The starting design was a 68-residue minibinder directed at a RAD3-like DEAD/DEAH box helicase from Paenibacillus cellulosilyticus, whose sequence here may represent a single domain.

Target: MTTIVIVKLPFPMPNEPLIKAQIDLIEKAKRNSFVDYMYPKMMIKLKQGFGRLNRSVKCQVAVIILDSRMRTKRYGKAVLKSLPKCKYSEKLEDIVRILPV

Starting binder: SEELIRQIREVIRELRRRGPPVIMLLGERDANARPSVRPIVGDDPDDSPEVRLGIRLARLMQEIFEQN

Modelled complex:
């Protein structure tokens, strides 16, 4: 079984020099750096974590997302809709059910 | 072990107390696949209690999988 615990959505680090430079260029052009850069970059990294779900053999994968922004931010629904269609749960107790005991 | 499961239940209880819902997506099992648990914490620094709990959850789950 492969389990991915997404503690925080994988947004780029805004204070890293190359990331900051890219954000500054986009904002200088009067564009929204979140829509045009931060969110797409996060989605690419997130979907790379799900690439293992496309294995041809029966593969048990659990993806556990703990980032509250999935609920509190408007983009949370869009993120959820972009994920593979698997059995869905919001119950933390279901984590115990996937343990090998 | 019973101790690891007890610690996982404690982490789950604390995550539930702190608020936001957990999203789980479950696929089919491959009985021959080697178990692994990988935390993803994002690139920005964050030392919040929720992040520490999430990392601890991943470590505890990995230890149980490695014992079985």
């Amino acid at each position: 079984m492969t389990t991915i615990v997404i503690v925080k959505l994988p947004f780029p680090m805004p204070n890293e020099p190359l990331i900051k430079a890219q954000i500054d260029l986009i904002e200088k052009a009067k564009r929204n750096s979140f829509v045009d850069y931060m969110y797409p970059k996060m989605m690419i990294k997130l979907k790379q974590g799900f690439g293992r779900l496309n294995r041809s053999v029966k593969c048990q994968v659990a993806v556990i997302i703990l980032d509250s922004r999935m609920r509190t931010k408007r983009y949370g629904k869009a993120v959820l809709k972009s994920l593979p269609k698997c059995k869905y749960s919001e119950k933390l107790e279901d984590i115990v059910r996937i343990l090998p005991v | 072990s019973e101790e690891l499961i007890r610690q996982i239940r404690e982490v789950i209880r604390e995550l539930r107390r702190r608020g936001p819902p957990v999203i789980m997506l479950l696929g089919e099992r491959d009985a021959n696949a080697r178990p692994s648990v990988r935390p993803i914490v994002g690139d920005d620094p964050d030392d919040s209690p929720e992040v520490r709990l999430g990392i601890r959850l991943a470590r505890l789950m990995q230890e149980i999988f490695e014992q079985n």

The binder's first strand (V22 to L26) ran between the target strands carrying V63 and S89, and its second (S36 to V41) paired with the target's N-terminal strand. Its two helices covered a hydrophobic patch around target L92, I95 and L99. All structures and binding outcomes described here came from computational prediction, and none was measured.

The first mutant, L15V in the binder's first helix, left predicted binding unchanged. Leucine had rested against target L66, whereas valine touched target L92, so one nonpolar contact seemed to substitute for another. The starting design was kept.

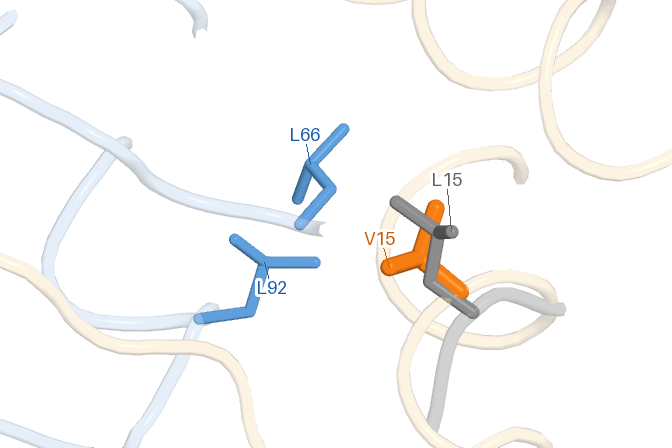
L15V near target L66 and L92, with the old side chain gray, the new one orange and target residues blue. Here and below, any dashes link polar atoms that lie close in one sampled model; the discussion ignores those that don't recur across predictions.

V37T, in the second strand, was also neutral in silico. Threonine is branched like valine and suits a strand, and it preserved the contact with target T3.

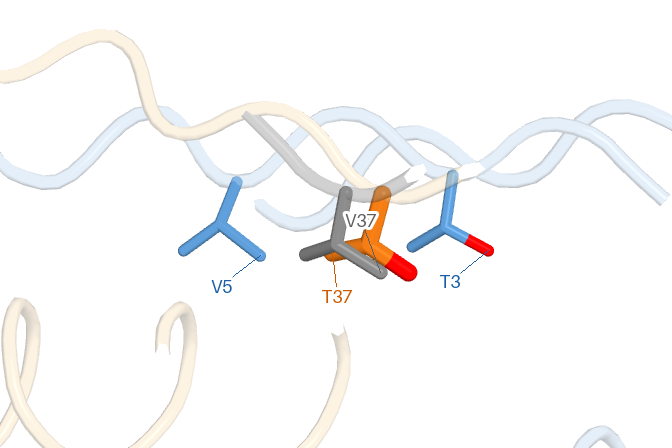
V37T beside target T3 and V5.

The calculation neither favored nor disfavored L25E in the first strand. Leucine had lain against target F50, L83 and Y88, with its backbone bonded to target V63. Glutamate instead hydrogen-bonded to target Q60 and paired its backbone with target K87. The strand apparently adjusted to keep the charge out of the hydrophobic pocket.

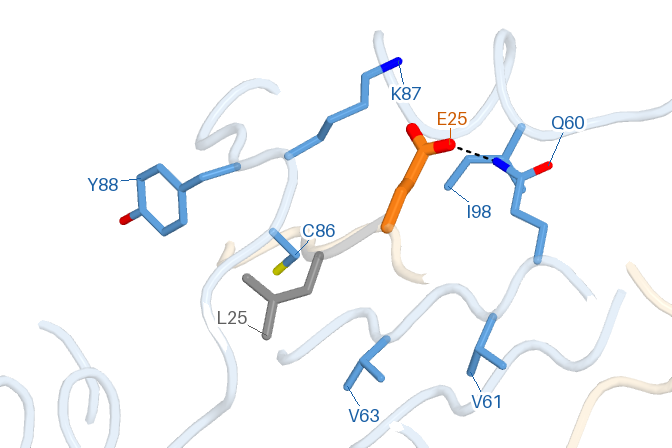
L25E with target Q60, V63, K87 and Y88.

R38N made no appreciable difference to the prediction. This second-strand residue held target T3 and V5 through backbone hydrogen bonds, which asparagine supplied just as arginine had.

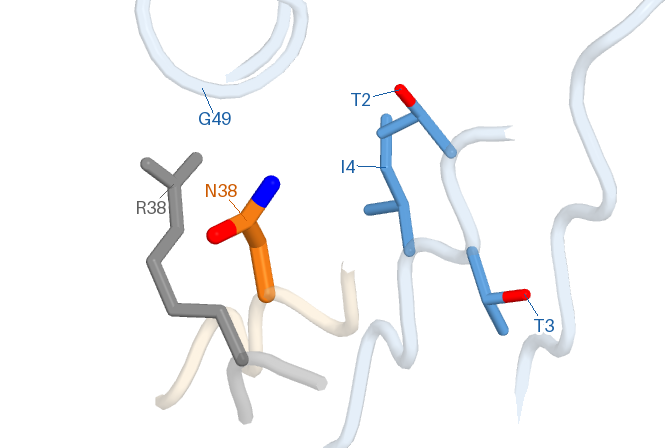
R38N alongside target T2, T3, I4 and G49.

P21R, in the loop before the first strand, performed on a par with the starting design in silico. Proline's contacts with target R71 and E90 gave way to contacts with target L66 and L92 and a hydrogen bond to the L66 backbone, perhaps an even trade.

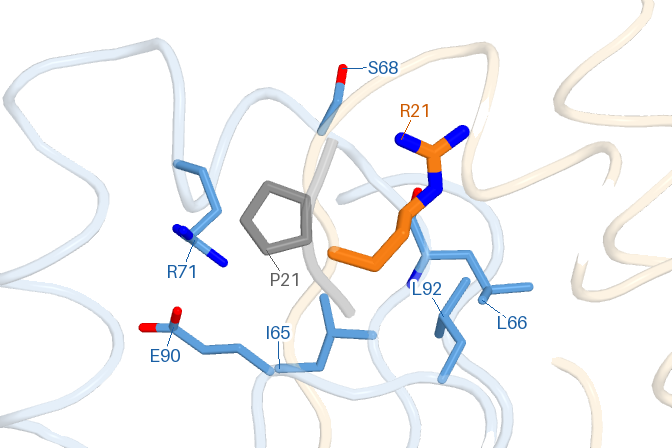
P21R among target L66, R71, E90 and L92.

For F65Y, in the second helix, there was neither a predicted gain nor a loss. The ring stayed against target L99 and P100, and the new hydroxyl bonded to target T3. An exposed hydrogen bond often adds little, since water offers a similar one.

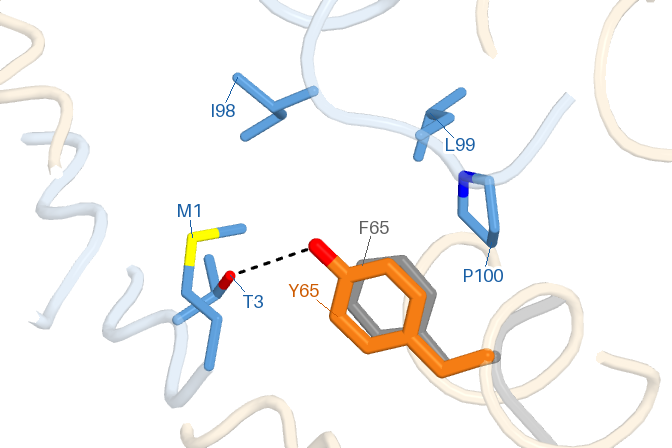
F65Y near target T3, L99 and P100.

G27M, just past the first strand, was computed to be neutral. Methionine retained glycine's backbone bond to target V61 and reached target V63, P84 and C86. Losses elsewhere, including binder P45 against target M13, may have offset this. The starting design remained the best design so far.

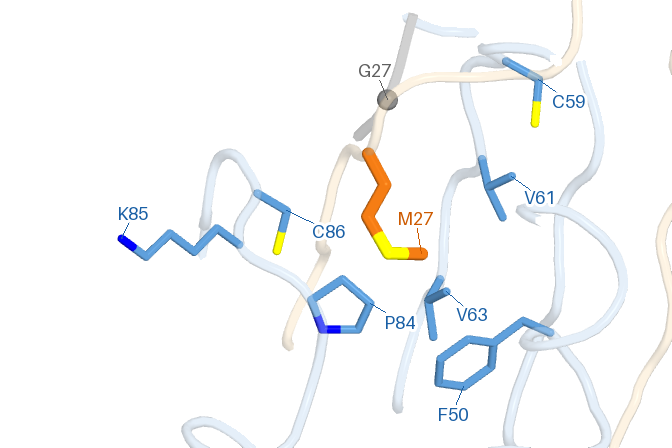
G27M with target V61, V63, P84 and C86.

Nor did R29T, in the same loop, shift the prediction. Arginine had only grazed target K58, C59 and Q60, so there was probably little to lose, and threonine settled against Q60 without evident benefit.

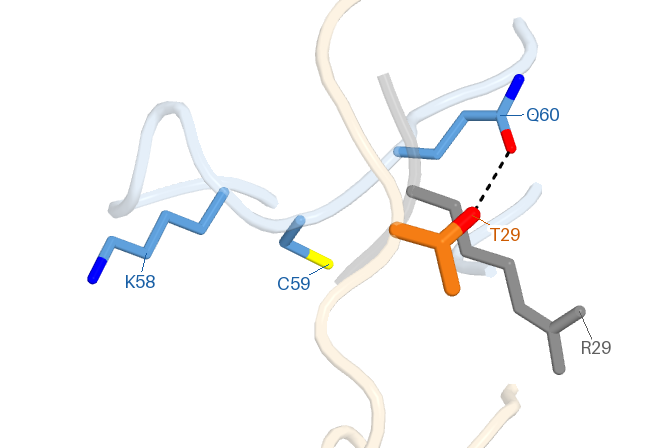
R29T next to target K58, C59 and Q60.

L26Y, at the end of the first strand, produced a predicted gain. Leucine had touched target A62 and paired its backbone with target K87. Tyrosine instead lay among target F50, V63, P84, K85 and C86, hydrogen-bonded to the P84 backbone, and paired its own backbone with target V61.

The strand had slipped by one residue, so that binder M24 now held the place against target V63 formerly taken by binder L25. The tyrosine plausibly secured this arrangement, with a broad ring for the nonpolar surface and a hydroxyl for its polar rim. This mutant became the best design so far.

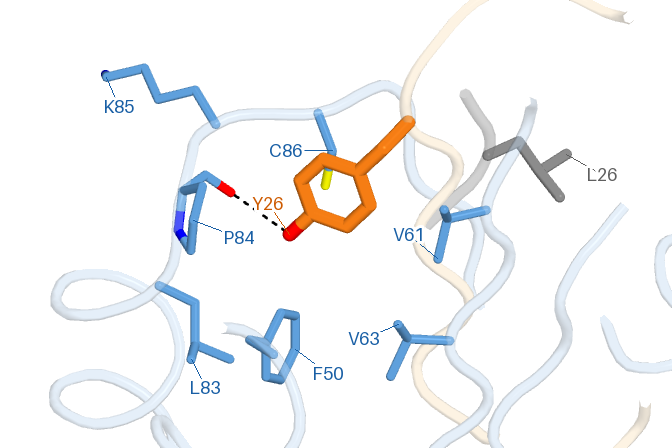
L26Y near target F50, V61, P84 and C86, with the old binder laid onto the new pose.

Added to L26Y, the second-helix mutation I64V made no difference in silico and was not kept. Isoleucine had touched target P100, and valine touched both L99 and P100, suggesting that a smaller nonpolar group sufficed.

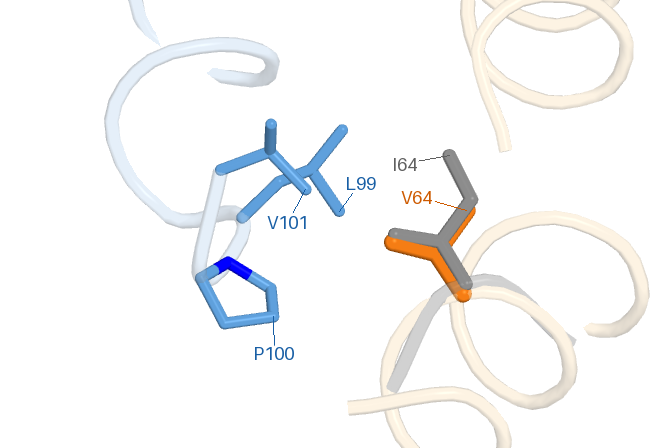
I64V beside target L99, P100 and V101.

M24L, in the first strand, likewise matched the L26Y design in the calculation. Leucine kept the backbone bond to target V63 and the contacts with target F50, V63 and C86, exchanging target I65 and L83 for Y88. Either hydrophobic side chain appeared to fill the pocket, and methionine stayed.

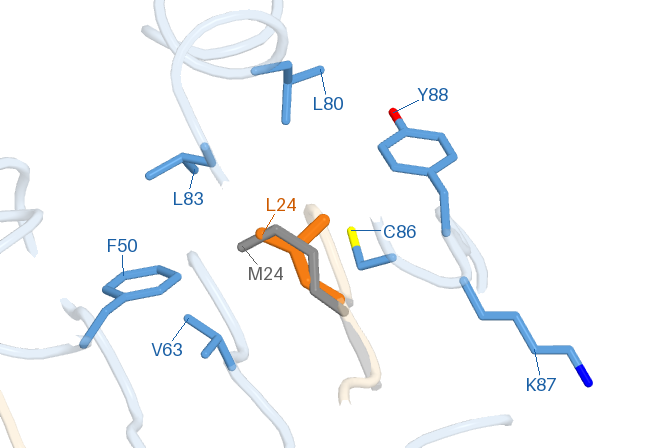
M24L among target F50, V63, L83, C86 and Y88.

D43G, in the loop after the second strand, was strongly favored by the calculation. Aspartate had touched target M13 and formed a salt bridge with target K45. Glycine gave these up for a backbone hydrogen bond to target F11, while binder I40 and G42 gained backbone bonds to target K8 and binder V41 came against that residue.

Glycine can adopt backbone angles that other residues find costly, which probably let the loop follow the target closely and extend the pairing. The best design so far now carried both L26Y and D43G.

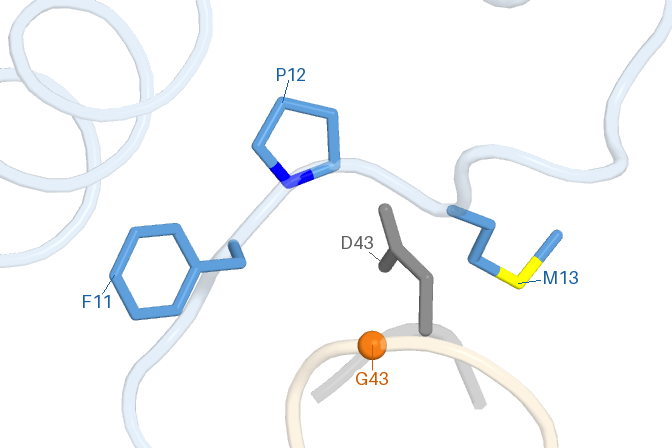
D43G by target F11, P12 and M13, with the old binder laid onto the new pose.

Against that double mutant, I23L in the first strand underperformed in silico. Isoleucine had nestled against target I64, S89 and I95 and bonded to the S89 backbone, whereas leucine made only glancing contact. Branching next to the backbone favors a strand, which may explain why these isomers were not interchangeable.

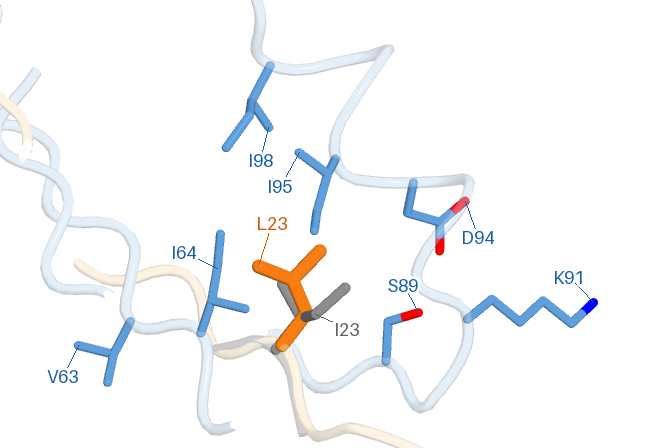
I23L with target I64, S89 and I95.

P21N brought a large predicted loss. Proline now sat against target E90 and L92, but asparagine touched only target R71, and binder V22 lost its packing against target I65. Arginine had been tolerated here before the strand slipped, and it did reach L92. The short polar side chain may have been unable to do the same, or proline's rigidity may have mattered more in the new arrangement.

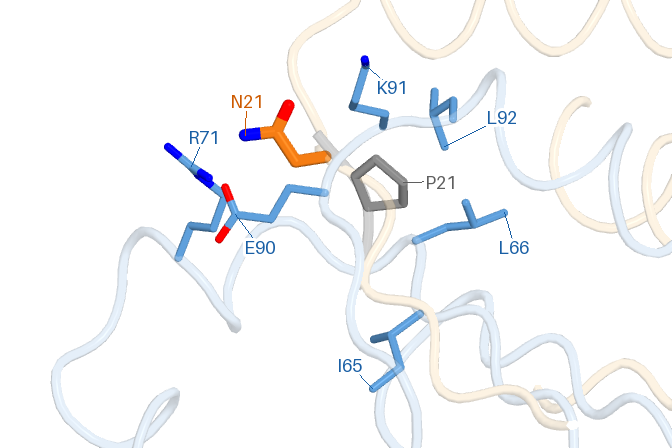
P21N near target R71, E90 and L92.

The calculation heavily disfavored I40A in the second strand. Isoleucine had covered target I4 and I6. Alanine reached only I6 and lost the backbone bond to target K8, while keeping those to target V5 and V7. A methyl group was probably too small to anchor this end of the strand.

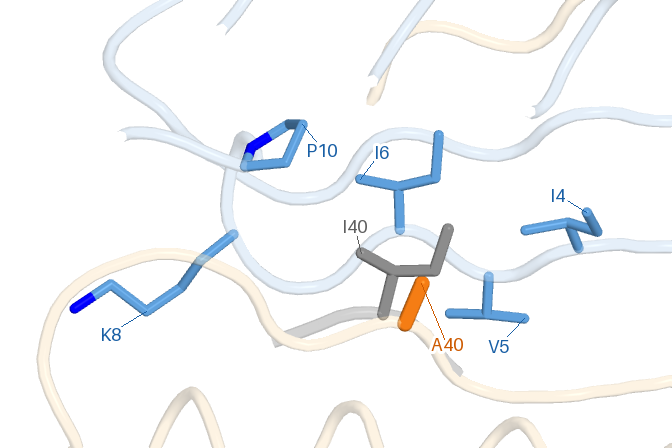
I40A against target I4, I6 and K8.

A predicted loss also followed E28T, in the loop after the first strand. Glutamate's backbone had bonded to target Q60, while threonine merely brushed target K58, C59 and Q60. The branched side chain may have altered the loop, though the contacts did not show why the bond failed.

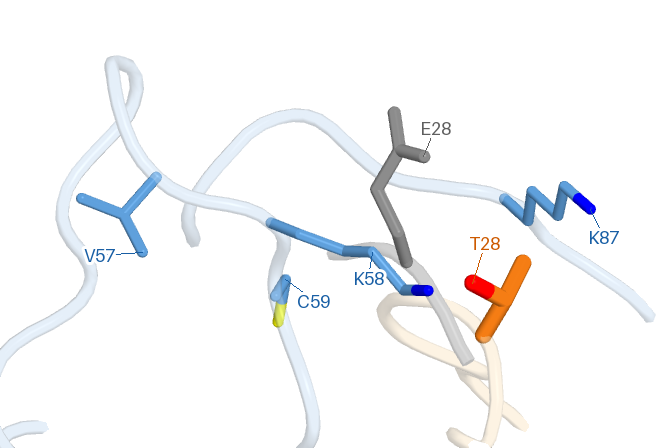
E28T near target V57, K58 and C59.

G42N, just beyond the second strand, underperformed by a wide margin in silico. Asparagine touched target L9 and P10 and hydrogen-bonded to the backbone of target K8. However, the backbone-to-backbone bonds from binder positions 40 and 42 to K8 disappeared, as did the contact of binder V41 with it. The added side chain seemed to undo much of the close fit that came with D43G.

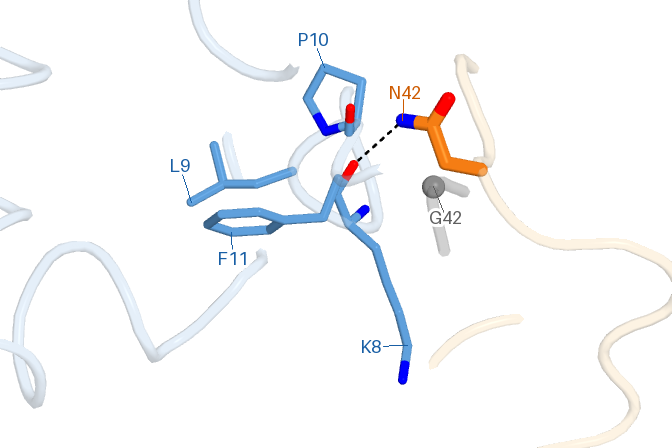
G42N alongside target K8, L9, P10 and F11.

With M24N, the predicted loss was large. Methionine had bonded to the backbone of target V63 and filled the space among target V63, I65, L83 and C86. Asparagine lost that bond and lay against target L80, L83 and Y88. Since leucine had been tolerated, the likely problem was a polar amide in a hydrophobic pocket.

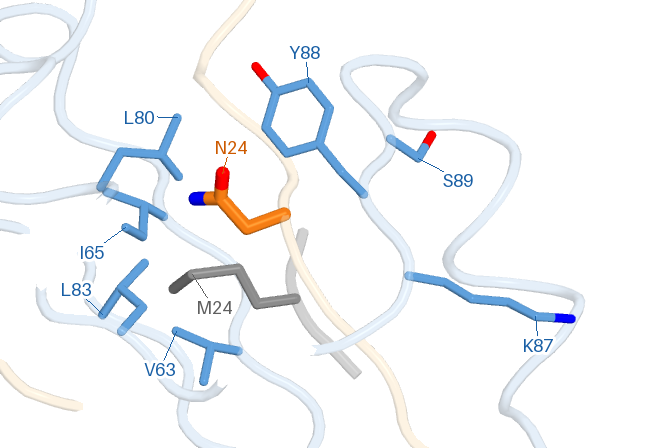
M24N among target V63, I65, L80, L83 and Y88.

The best design overall carried L26Y and D43G. It far outperformed the starting design in silico, and its interface was predicted with confidence.

Final binder: SEELIRQIREVIRELRRRGPPVIMLYGERDANARPSVRPIVGGDPDDSPEVRLGIRLARLMQEIFEQN

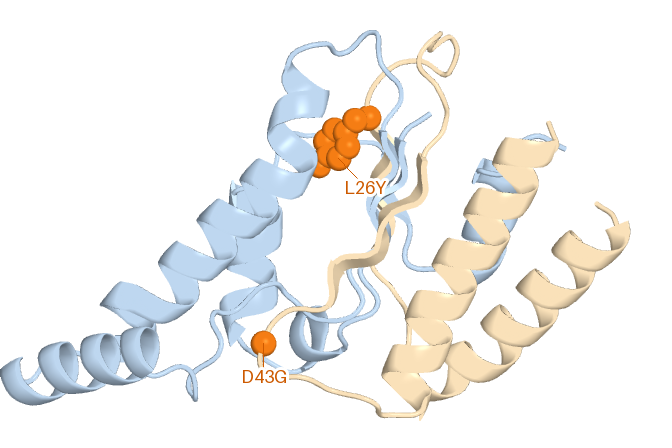
The final complex, with the target pale blue, the binder pale orange and the side chains that differ from the start as orange spheres.

For this target, the predictions favored backbone pairing along both binder strands, supported by well-fitted hydrophobic side chains. On the first strand, that meant isoleucine at binder position 23 against target I64 and I95, methionine or leucine at 24 beside target V63, and tyrosine at 26 reaching target F50 and P84. On the second, they favored a bulky nonpolar residue at binder position 40 over target I4 and I6, and glycines at 42 and 43 to follow the target backbone at K8 and F11. That backbone fit appeared to be worth more than a salt bridge.

The binder's helices supplied nonpolar cover for target L92, I95, L99 and P100, and tolerated conservative changes at 15, 64 and 65. Binder positions 29, 37 and 38 were also permissive for the mutations tried. The predictions argued against asparagine at binder positions 21, 24 and 42, alanine at 40, leucine at 23 and threonine at 28, each of which cost a backbone hydrogen bond or nonpolar contact in or beside the paired strands.